The site considered here on FlgN, a flagellar protein from Bacillaceae, is a helical surface where leucine, valine and alanine lie among acidic and basic side chains. A binder has to cover the greasy patches while giving the neighboring charges acceptable partners.

The target sequence: MKVALLLREMTDVQLALLDLTRRKQPIIVENNLKELNQIIGQESSLVSKSRLLEKAIVRESEGRSLSSIVETSGDEESLMLRDTLLTTIHELKNQNEINQKLLNDSLAFVQGSLQLLQPNDSNKTYTRQASEKNESKALFDSKA

The starting binder, a nanobody: EVQLVESGGGLVQAGGSLRLSCVASGITIEDAVMAWYRQPPGNERDWVATIGSSIIYYADSVKGRFTVSRDNAKNTLYLQMNSLEPEDTATYYCWDVINDIWGQGTLVTVSS

Predicted starting complex, target first:
């Protein structure tokens, strides 16, 4: 009973994460930094909650896995919960890959724009090093 | 600030119907992941239903009797409860899963 409620709350948290991750895609495309910062904060809070729920589930289940607990119970609601959770995690991975690719494209655009604004002699060293190390860090370094 | 205010609870006869409302402020309900939970007197909280962007789930105990919906113009989440039974007696809460905000609840009492 307690574990079932925790698993239900975990599923709701994962569905919320998926919803945020999907909403993030157009925000990245529109370059809306205010909304992007807000979504990143909301994602961080949900990730923290999911970690607390995972610890509570492990404690209540005496170390058994989520899959083991659901399969042991065998009822229809628990099986549907497992399937929803696994599908949601898979969809999350897919959407995160899309979002990361879009952020990388934004980095390439910024680097291209910087090259157009700088003298030719200084560009060749800057181009390769910045794109691999410093510019990708700068785009994702909102955590000051 | 995100606030959720439930209303629409009350006393109803078995077999009756009630519609609960959860009015949201500080968020857009259309974009939210919302859930209904209930707490029967003297018991642990129990899941009722969840509505996301494309998915609606119901607990087996309420499936076919309860319906979750949104009114985006009023920024309100609804729980339509039909064929009510004494076992449905509880305080009903809405939950904004993304912001981790709960309403204060509305009491539903189903008499036999």
């Amino acid at each position: 009973m307690k574990v079932a409620l925790l698993l239900r709350e975990m599923t709701d948290v994962q569905l919320a994460l998926l919803d945020l991750t999907r909403r993030k895609q157009p925000i990245i495309v529109e370059n809306n930094l205010k909304e992007l910062n807000q979504i990143i904060g909301q994602e961080s809070s949900l990730v923290s909650k999911s970690r607390l729920l995972e610890k509570a589930i492990v404690r209540e289940s005496e170390g058994r896995s989520l899959s083991s607990i659901v399969e042991t119970s065998g009822d229809e609601e628990s099986l549907m919960l497992r399937d929803t959770l696994l599908t949601t995690i898979h969809e999350l991975k897919n959407q995160n890959e899309i979002n990361q690719k879009l952020l990388n494209d934004s980095l390439a655009f910024v680097q291209g724009s910087l090259q157009l604004l700088q003298p030719n002699d200084s560009n060749k060293t800057y181009t390769r090093q910045a794109s691999e190390k410093n510019e990708s860090k700068a785009l994702f370094d909102s955590k000051a | 600030e995100v606030q959720l205010v439930e209303s629409g609870g009350g006393l109803v006869q078995a077999g009756g119907s009630l519609r609960l409302s959860c009015v949201a402020s500080g968020i857009t309900i259309e974009d939210a992941v919302m859930a209904w939970y209930r707490q029967p007197p003297g018991n642990e909280r129990d899941w009722v239903a969840t509505i996301g962007s494309s998915i609606i789930y119901y607990a087996d105990s309420v499936k076919g009797r309860f319906t979750v919906s949104r009114d985006n113009a009023k920024n309100t989440l609804y729980l339509q409860m039909n064929s009510l039974e004494p076992e449905d007696t509880a305080t009903y809460y809405c939950w904004d899963v993304i912001n981790d905000i709960w309403g204060q609840g509305t009491l539903v009492t189903v008499s036999s």

Residues are numbered sequentially along each chain, not by an antibody scheme. All structures and outcomes here come from computation, and none from experiment. Each design mutates the template, meaning the best binder so far, and is compared with it.

## Design 1: position 50

In the binder's CDR2 loop, Thr50 rests against the target's Asp12 and hydrogen bonds to it. What does mutating threonine 50 to glutamine do?

Result: Predicted affinity falls sharply, and no reliable binding pose emerges. Glutamine can also donate a hydrogen bond, but may be too long for such a close partner.

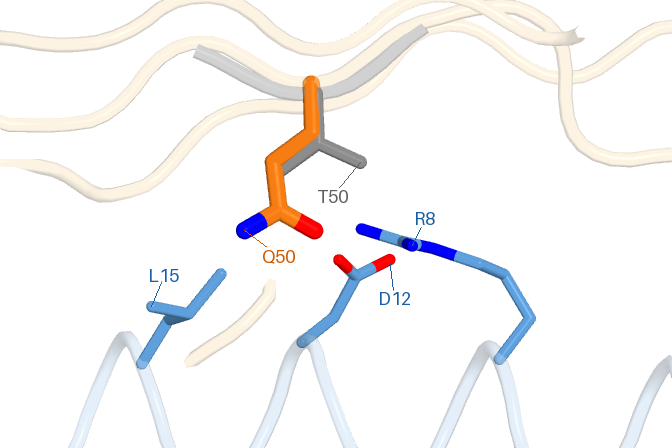
Threonine 50 to glutamine, overlaid on the template's pose, with the old side chain gray, the new one orange, and target Arg8, Asp12 and Leu15 blue. In every panel, a dashed line is a polar contact in that particular model; some don't hold up in repeat predictions, and the text doesn't count them.

## Design 2: position 100

Asp100, in CDR3, lies against the target's Lys49 and forms a salt bridge with it. How does aspartate 100 to threonine fare?

Result: Predicted affinity drops steeply, leaving the placement uncertain. A neutral hydroxyl is probably a poor substitute for a carboxylate beside lysine.

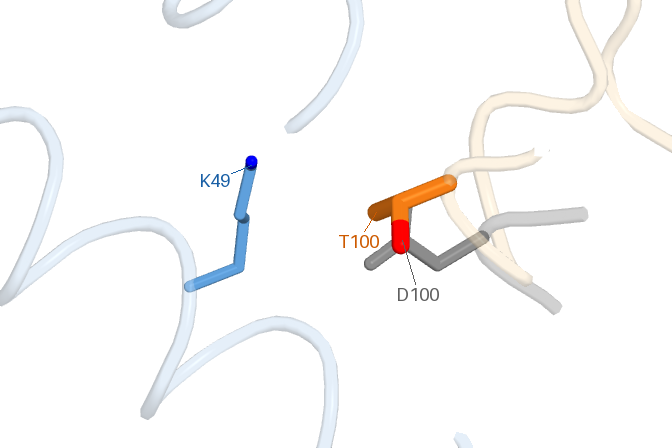
Aspartate 100 to threonine, with target Lys49.

## Design 3: position 100

What about aspartate 100 to serine, a smaller partner for the target's Lys49?

Result: Predicted affinity falls, though less severely, and the pose is again uncertain. Serine also lacks the charge, and why it costs less than threonine is unclear.

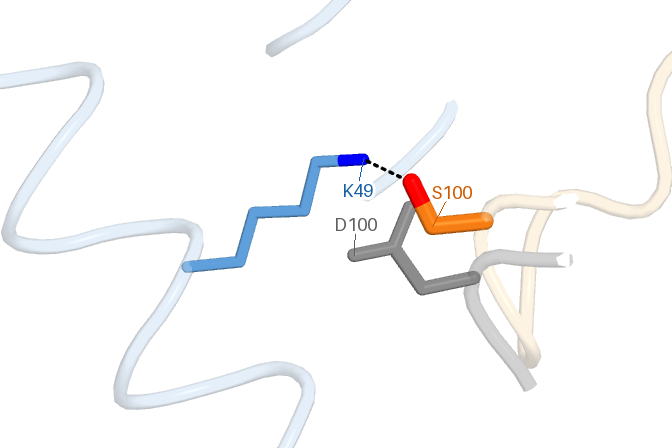
Aspartate 100 to serine, with target Lys49.

## Design 4: position 97

Val97 of CDR3 nestles against the target's Asp12, Val13 and Ala16. What follows from valine 97 to aspartate?

Result: There is a large fall in predicted affinity and no dependable pose. The mutation would put a charge on a nonpolar patch beside another acid, and both are likely to be costly.

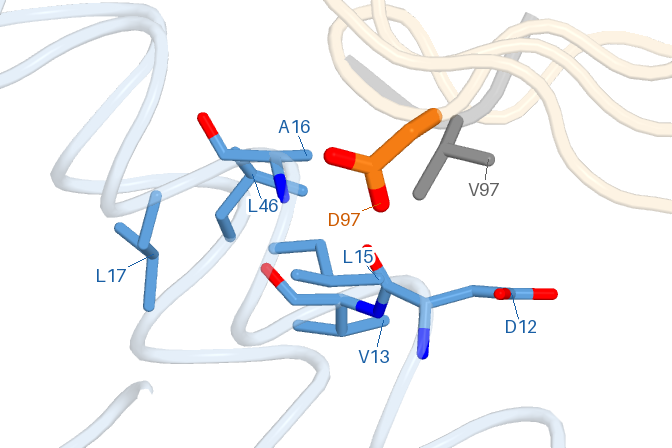
Valine 97 to aspartate, overlaid on the template's pose near target Asp12, Val13 and Ala16.

## Design 5: position 53

Ser53, in CDR2, hydrogen bonds to the target's Asp19. What happens on mutating serine 53 to arginine?

Result: Predicted affinity falls a long way, with no convincing complex. Arginine could in principle pair with the acid, but this template apparently does not accommodate it.

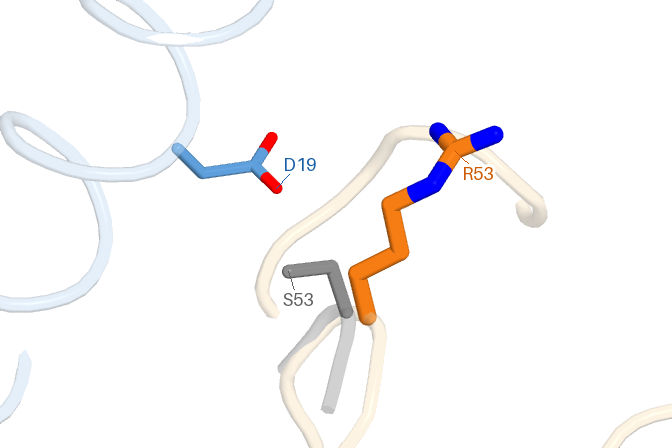
Serine 53 to arginine, overlaid on the template's pose near target Asp19.

## Design 6: position 33

Val33, in CDR1, sits against the target's Ala16 and Asp19. How does valine 33 to methionine compare?

Result: Predicted affinity plunges, and the binder finds no clear position. Methionine is also nonpolar, so valine's compact, branched shape may be what matters.

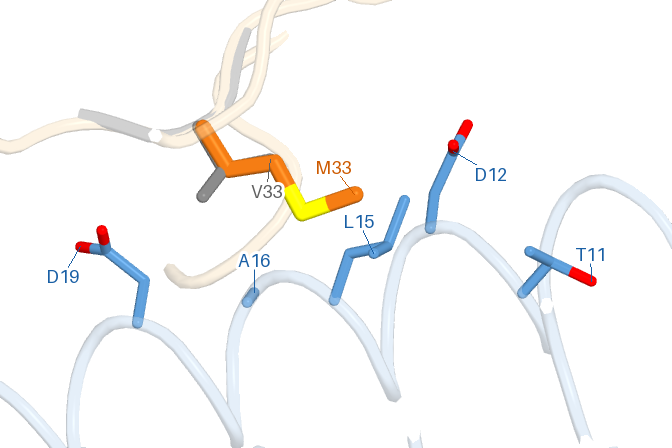
Valine 33 to methionine, overlaid on the template's pose near target Leu15, Ala16 and Asp19.

## Design 7: position 99

Asn99 of CDR3 only grazes the target's Gln42. What is the effect of asparagine 99 to leucine?

Result: Predicted affinity falls heavily, without a trustworthy pose. So faint a contact does not explain the loss, though asparagine may help shape the loop.

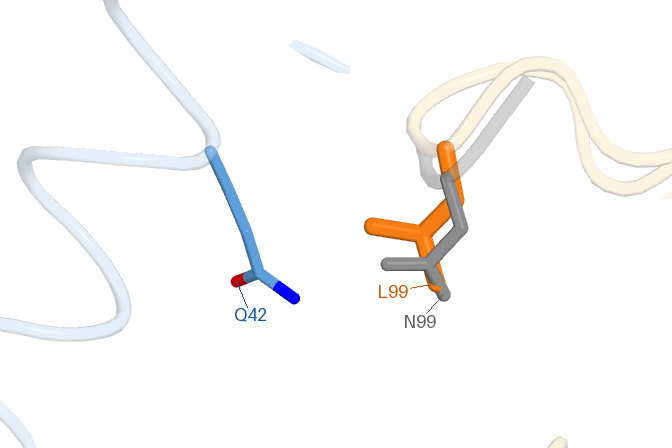
Asparagine 99 to leucine, overlaid on the template's pose near target Gln42.

## Design 8: position 100

Aspartate 100 to asparagine keeps the shape of the side chain that pairs with the target's Lys49, but removes its charge. How does it do?

Result: A steep fall in predicted affinity comes with an unresolved pose. With threonine, serine and now this close mimic all losing ground, the negative charge looks important.

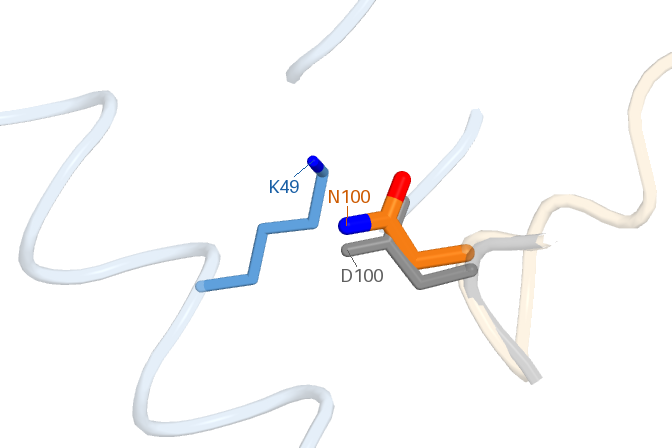
Aspartate 100 to asparagine, overlaid on the template's pose near target Lys49.

## Design 9: position 33

What does valine 33 to asparagine do at the contact with the target's Ala16 and Asp19?

Result: Predicted affinity drops sharply, and no firm pose is found. A polar amide probably covers alanine's methyl group poorly.

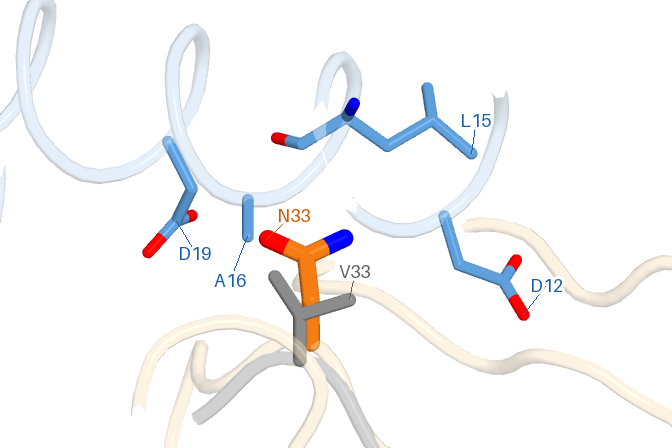
Valine 33 to asparagine, overlaid on the template's pose near target Ala16 and Asp19.

## Design 10: position 57

Tyr57, in CDR2, leans on the target's Leu15 and Thr84. What comes of tyrosine 57 to arginine?

Result: Predicted affinity rises, and this design becomes the template. Arg57 merely brushes Thr84, but elsewhere the binder's Asp31 gains a salt bridge to target Arg23, and its Asp60 a backbone hydrogen bond with target Glu77. The benefit may be indirect, through a small shift in how the binder sits.

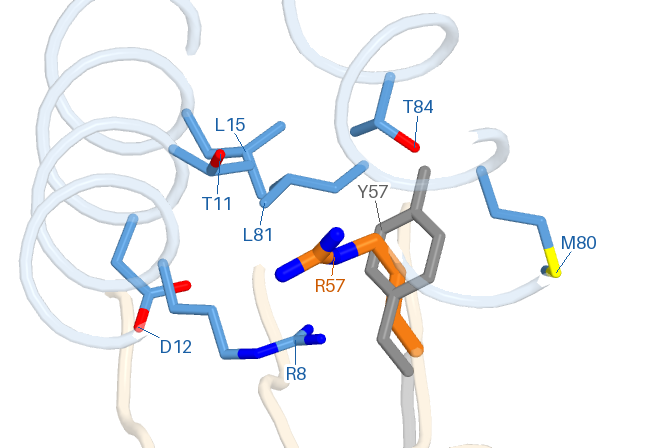
Tyrosine 57 to arginine, with target residues including Asp12, Leu15 and Thr84.

## Design 11: position 55

Ile55 of CDR2 touches the target's Leu15. How does the template respond to isoleucine 55 to asparagine?

Result: Predicted affinity falls. Asn55 makes no lasting contact, and the binder's Asp31 loses both its packing and its salt bridge with target Arg23. The nonpolar contact with Leu15 may help steady the neighboring loop too.

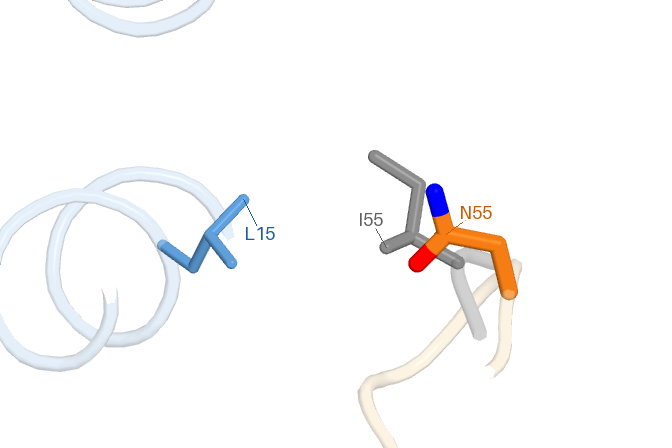
Isoleucine 55 to asparagine, with target Leu15.

## Design 12: position 57

Arg57 has only its glancing contact with the target's Thr84. What does arginine 57 to histidine bring?

Result: Predicted affinity falls greatly, and the pose becomes unreliable. Arginine outranks both ring-bearing residues, perhaps through its charge or flexibility, but the contacts do not settle why.

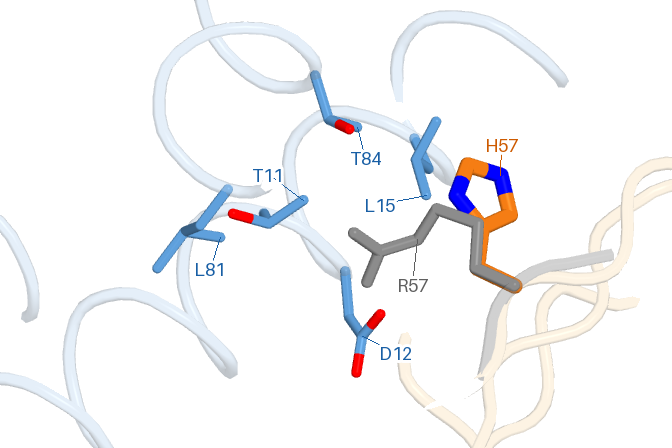
Arginine 57 to histidine, overlaid on the template's pose near target Leu15 and Thr84.

## Design 13: position 50

Thr50 still touches and hydrogen bonds to the target's Asp12. How does threonine 50 to glutamine behave with Arg57 in place?

Result: Once more predicted affinity falls sharply, with no credible pose. The same loss in two templates suggests that this spot suits a short hydrogen bond donor.

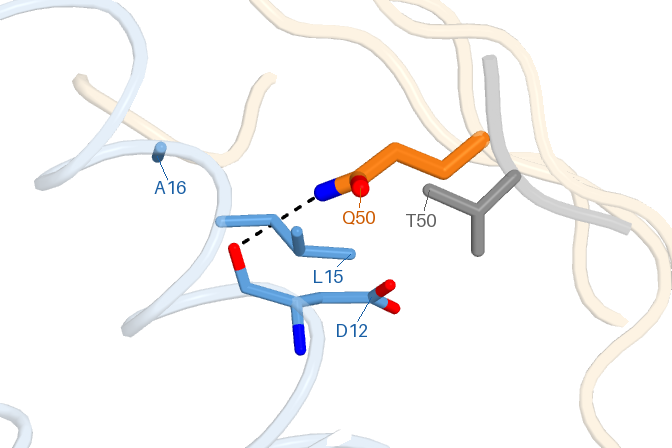
Threonine 50 to glutamine, with target Asp12, Leu15 and Ala16.

## Design 14: position 98

Ile98, in CDR3, rests on the target's Leu20 and Gln42. What happens with isoleucine 98 to threonine?

Result: Predicted affinity rises strongly, making this the new template, with Arg57 retained. Thr98 keeps the Leu20 contact and leaves Gln42, which now hydrogen bonds to the binder's Asn99. The binder's Trp95 also reaches target Val13, while the backbone hydrogen bonds involving its Asp31 and Asp60 disappear. The smaller side chain may let CDR3 settle more snugly.

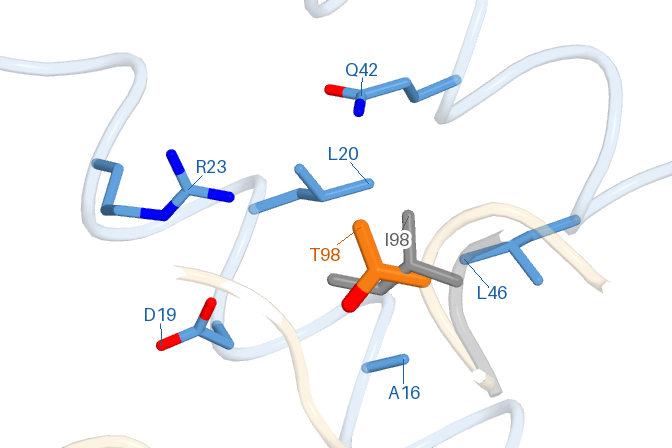
Isoleucine 98 to threonine, with target residues including Leu20 and Gln42.

## Design 15: position 33

Val33 continues to touch the target's Ala16 and Asp19. What is the effect of valine 33 to alanine?

Result: Predicted affinity goes down. Ala33 reaches only Ala16, probably leaving the space underfilled. The binder's Ser53 gains a backbone hydrogen bond with Asp19 and its Thr98 meets target Gln42, but these do not compensate.

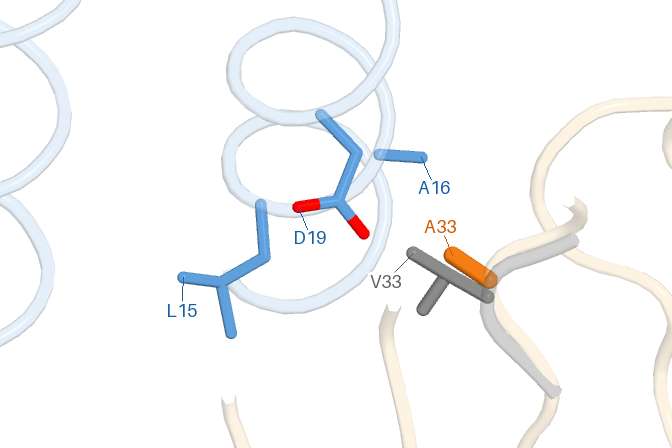
Valine 33 to alanine, with target Leu15, Ala16 and Asp19.

## Design 16: position 33

How does valine 33 to tyrosine, a much larger side chain, fare at the target's Ala16 and Asp19?

Result: Predicted affinity falls. Tyr33 spreads over target Asp12, Leu15 and Ala16, and the binder's Thr98 touches Gln42, but its Thr50 and Trp95 stop packing against Asp12. The ring seems to displace its neighbors, and valine remains the best fit tested.

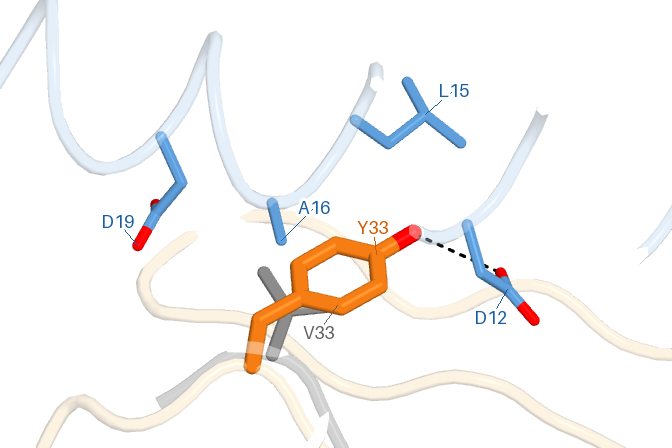
Valine 33 to tyrosine, with target Asp12, Leu15, Ala16 and Asp19.

## Design 17: position 31

Asp31, in CDR1, lies against the target's Arg23 and forms a salt bridge with it. What does aspartate 31 to tryptophan do?

Result: Predicted affinity is essentially unchanged, and the template keeps Asp31. Trp31 still touches Arg23, and an aromatic ring against arginine may offset the lost ion pair.

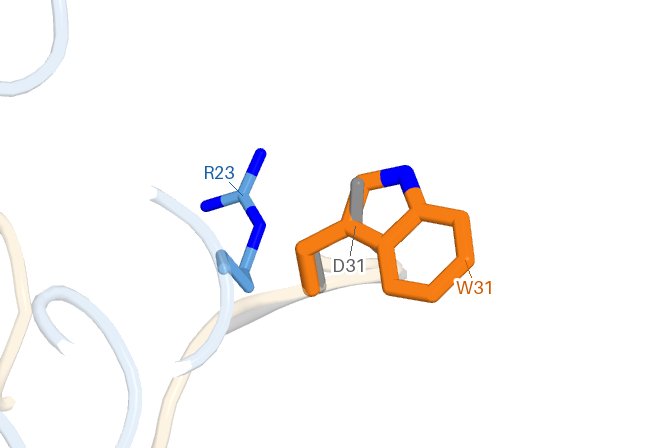
Aspartate 31 to tryptophan, with target Arg23.

## Design 18: position 53

Ser53 still hydrogen bonds to the target's Asp19. How does serine 53 to arginine do alongside Arg57 and Thr98?

Result: Predicted affinity holds about level, so Ser53 stays. Arg53 gives up the Asp19 bond and lies against target Arg23, despite their like charges. The mutation was very costly in the starting binder, so the improved template may simply absorb it better.

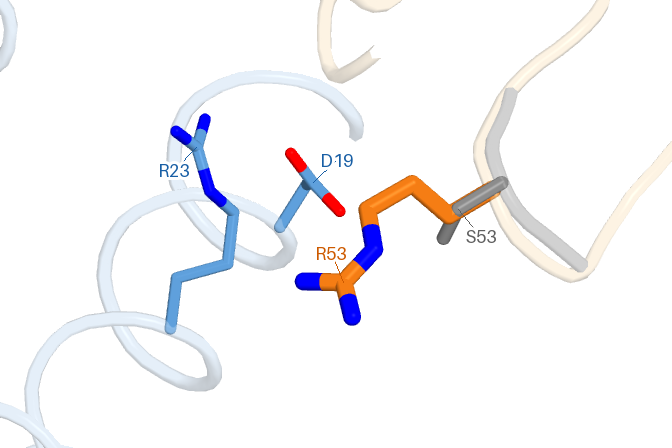
Serine 53 to arginine, with target Asp19 and Arg23.

## What this target wants

The best binder is design 14, which carries tyrosine 57 to arginine and isoleucine 98 to threonine. Its predicted affinity is far above that of the start, and its interface is modelled with confidence.

Its sequence: EVQLVESGGGLVQAGGSLRLSCVASGITIEDAVMAWYRQPPGNERDWVATIGSSIIRYADSVKGRFTVSRDNAKNTLYLQMNSLEPEDTATYYCWDVTNDIWGQGTLVTVSS

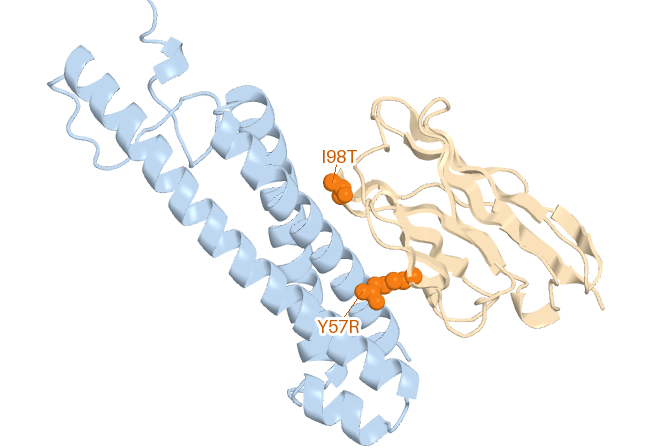
The final complex, with the target pale blue, the binder pale orange and the side chains that differ from the start as orange spheres.

At the center, the predictions favor compact side chains: the binder's Thr50 bonding to target Asp12, and Val33 and Val97 covering the area around target Ala16. Nonpolar Ile55 suits target Leu15. The binder's Tyr37, Arg45, Trp47 and Trp95 also line the interface, though none was mutated.

In CDR3, the predictions favor an acid at 100 for target Lys49, a small threonine at 98 against Leu20, and asparagine at 99 for Gln42. Arginine is preferred at binder position 57 despite its scant contact, while positions 31 and 53 each tolerate a very different residue in the best template.

The computed outcomes argue against neutralizing binder position 100, placing an acid at 97, lengthening 50 to glutamine, making 55 polar or 99 greasy, and replacing the valine at 33.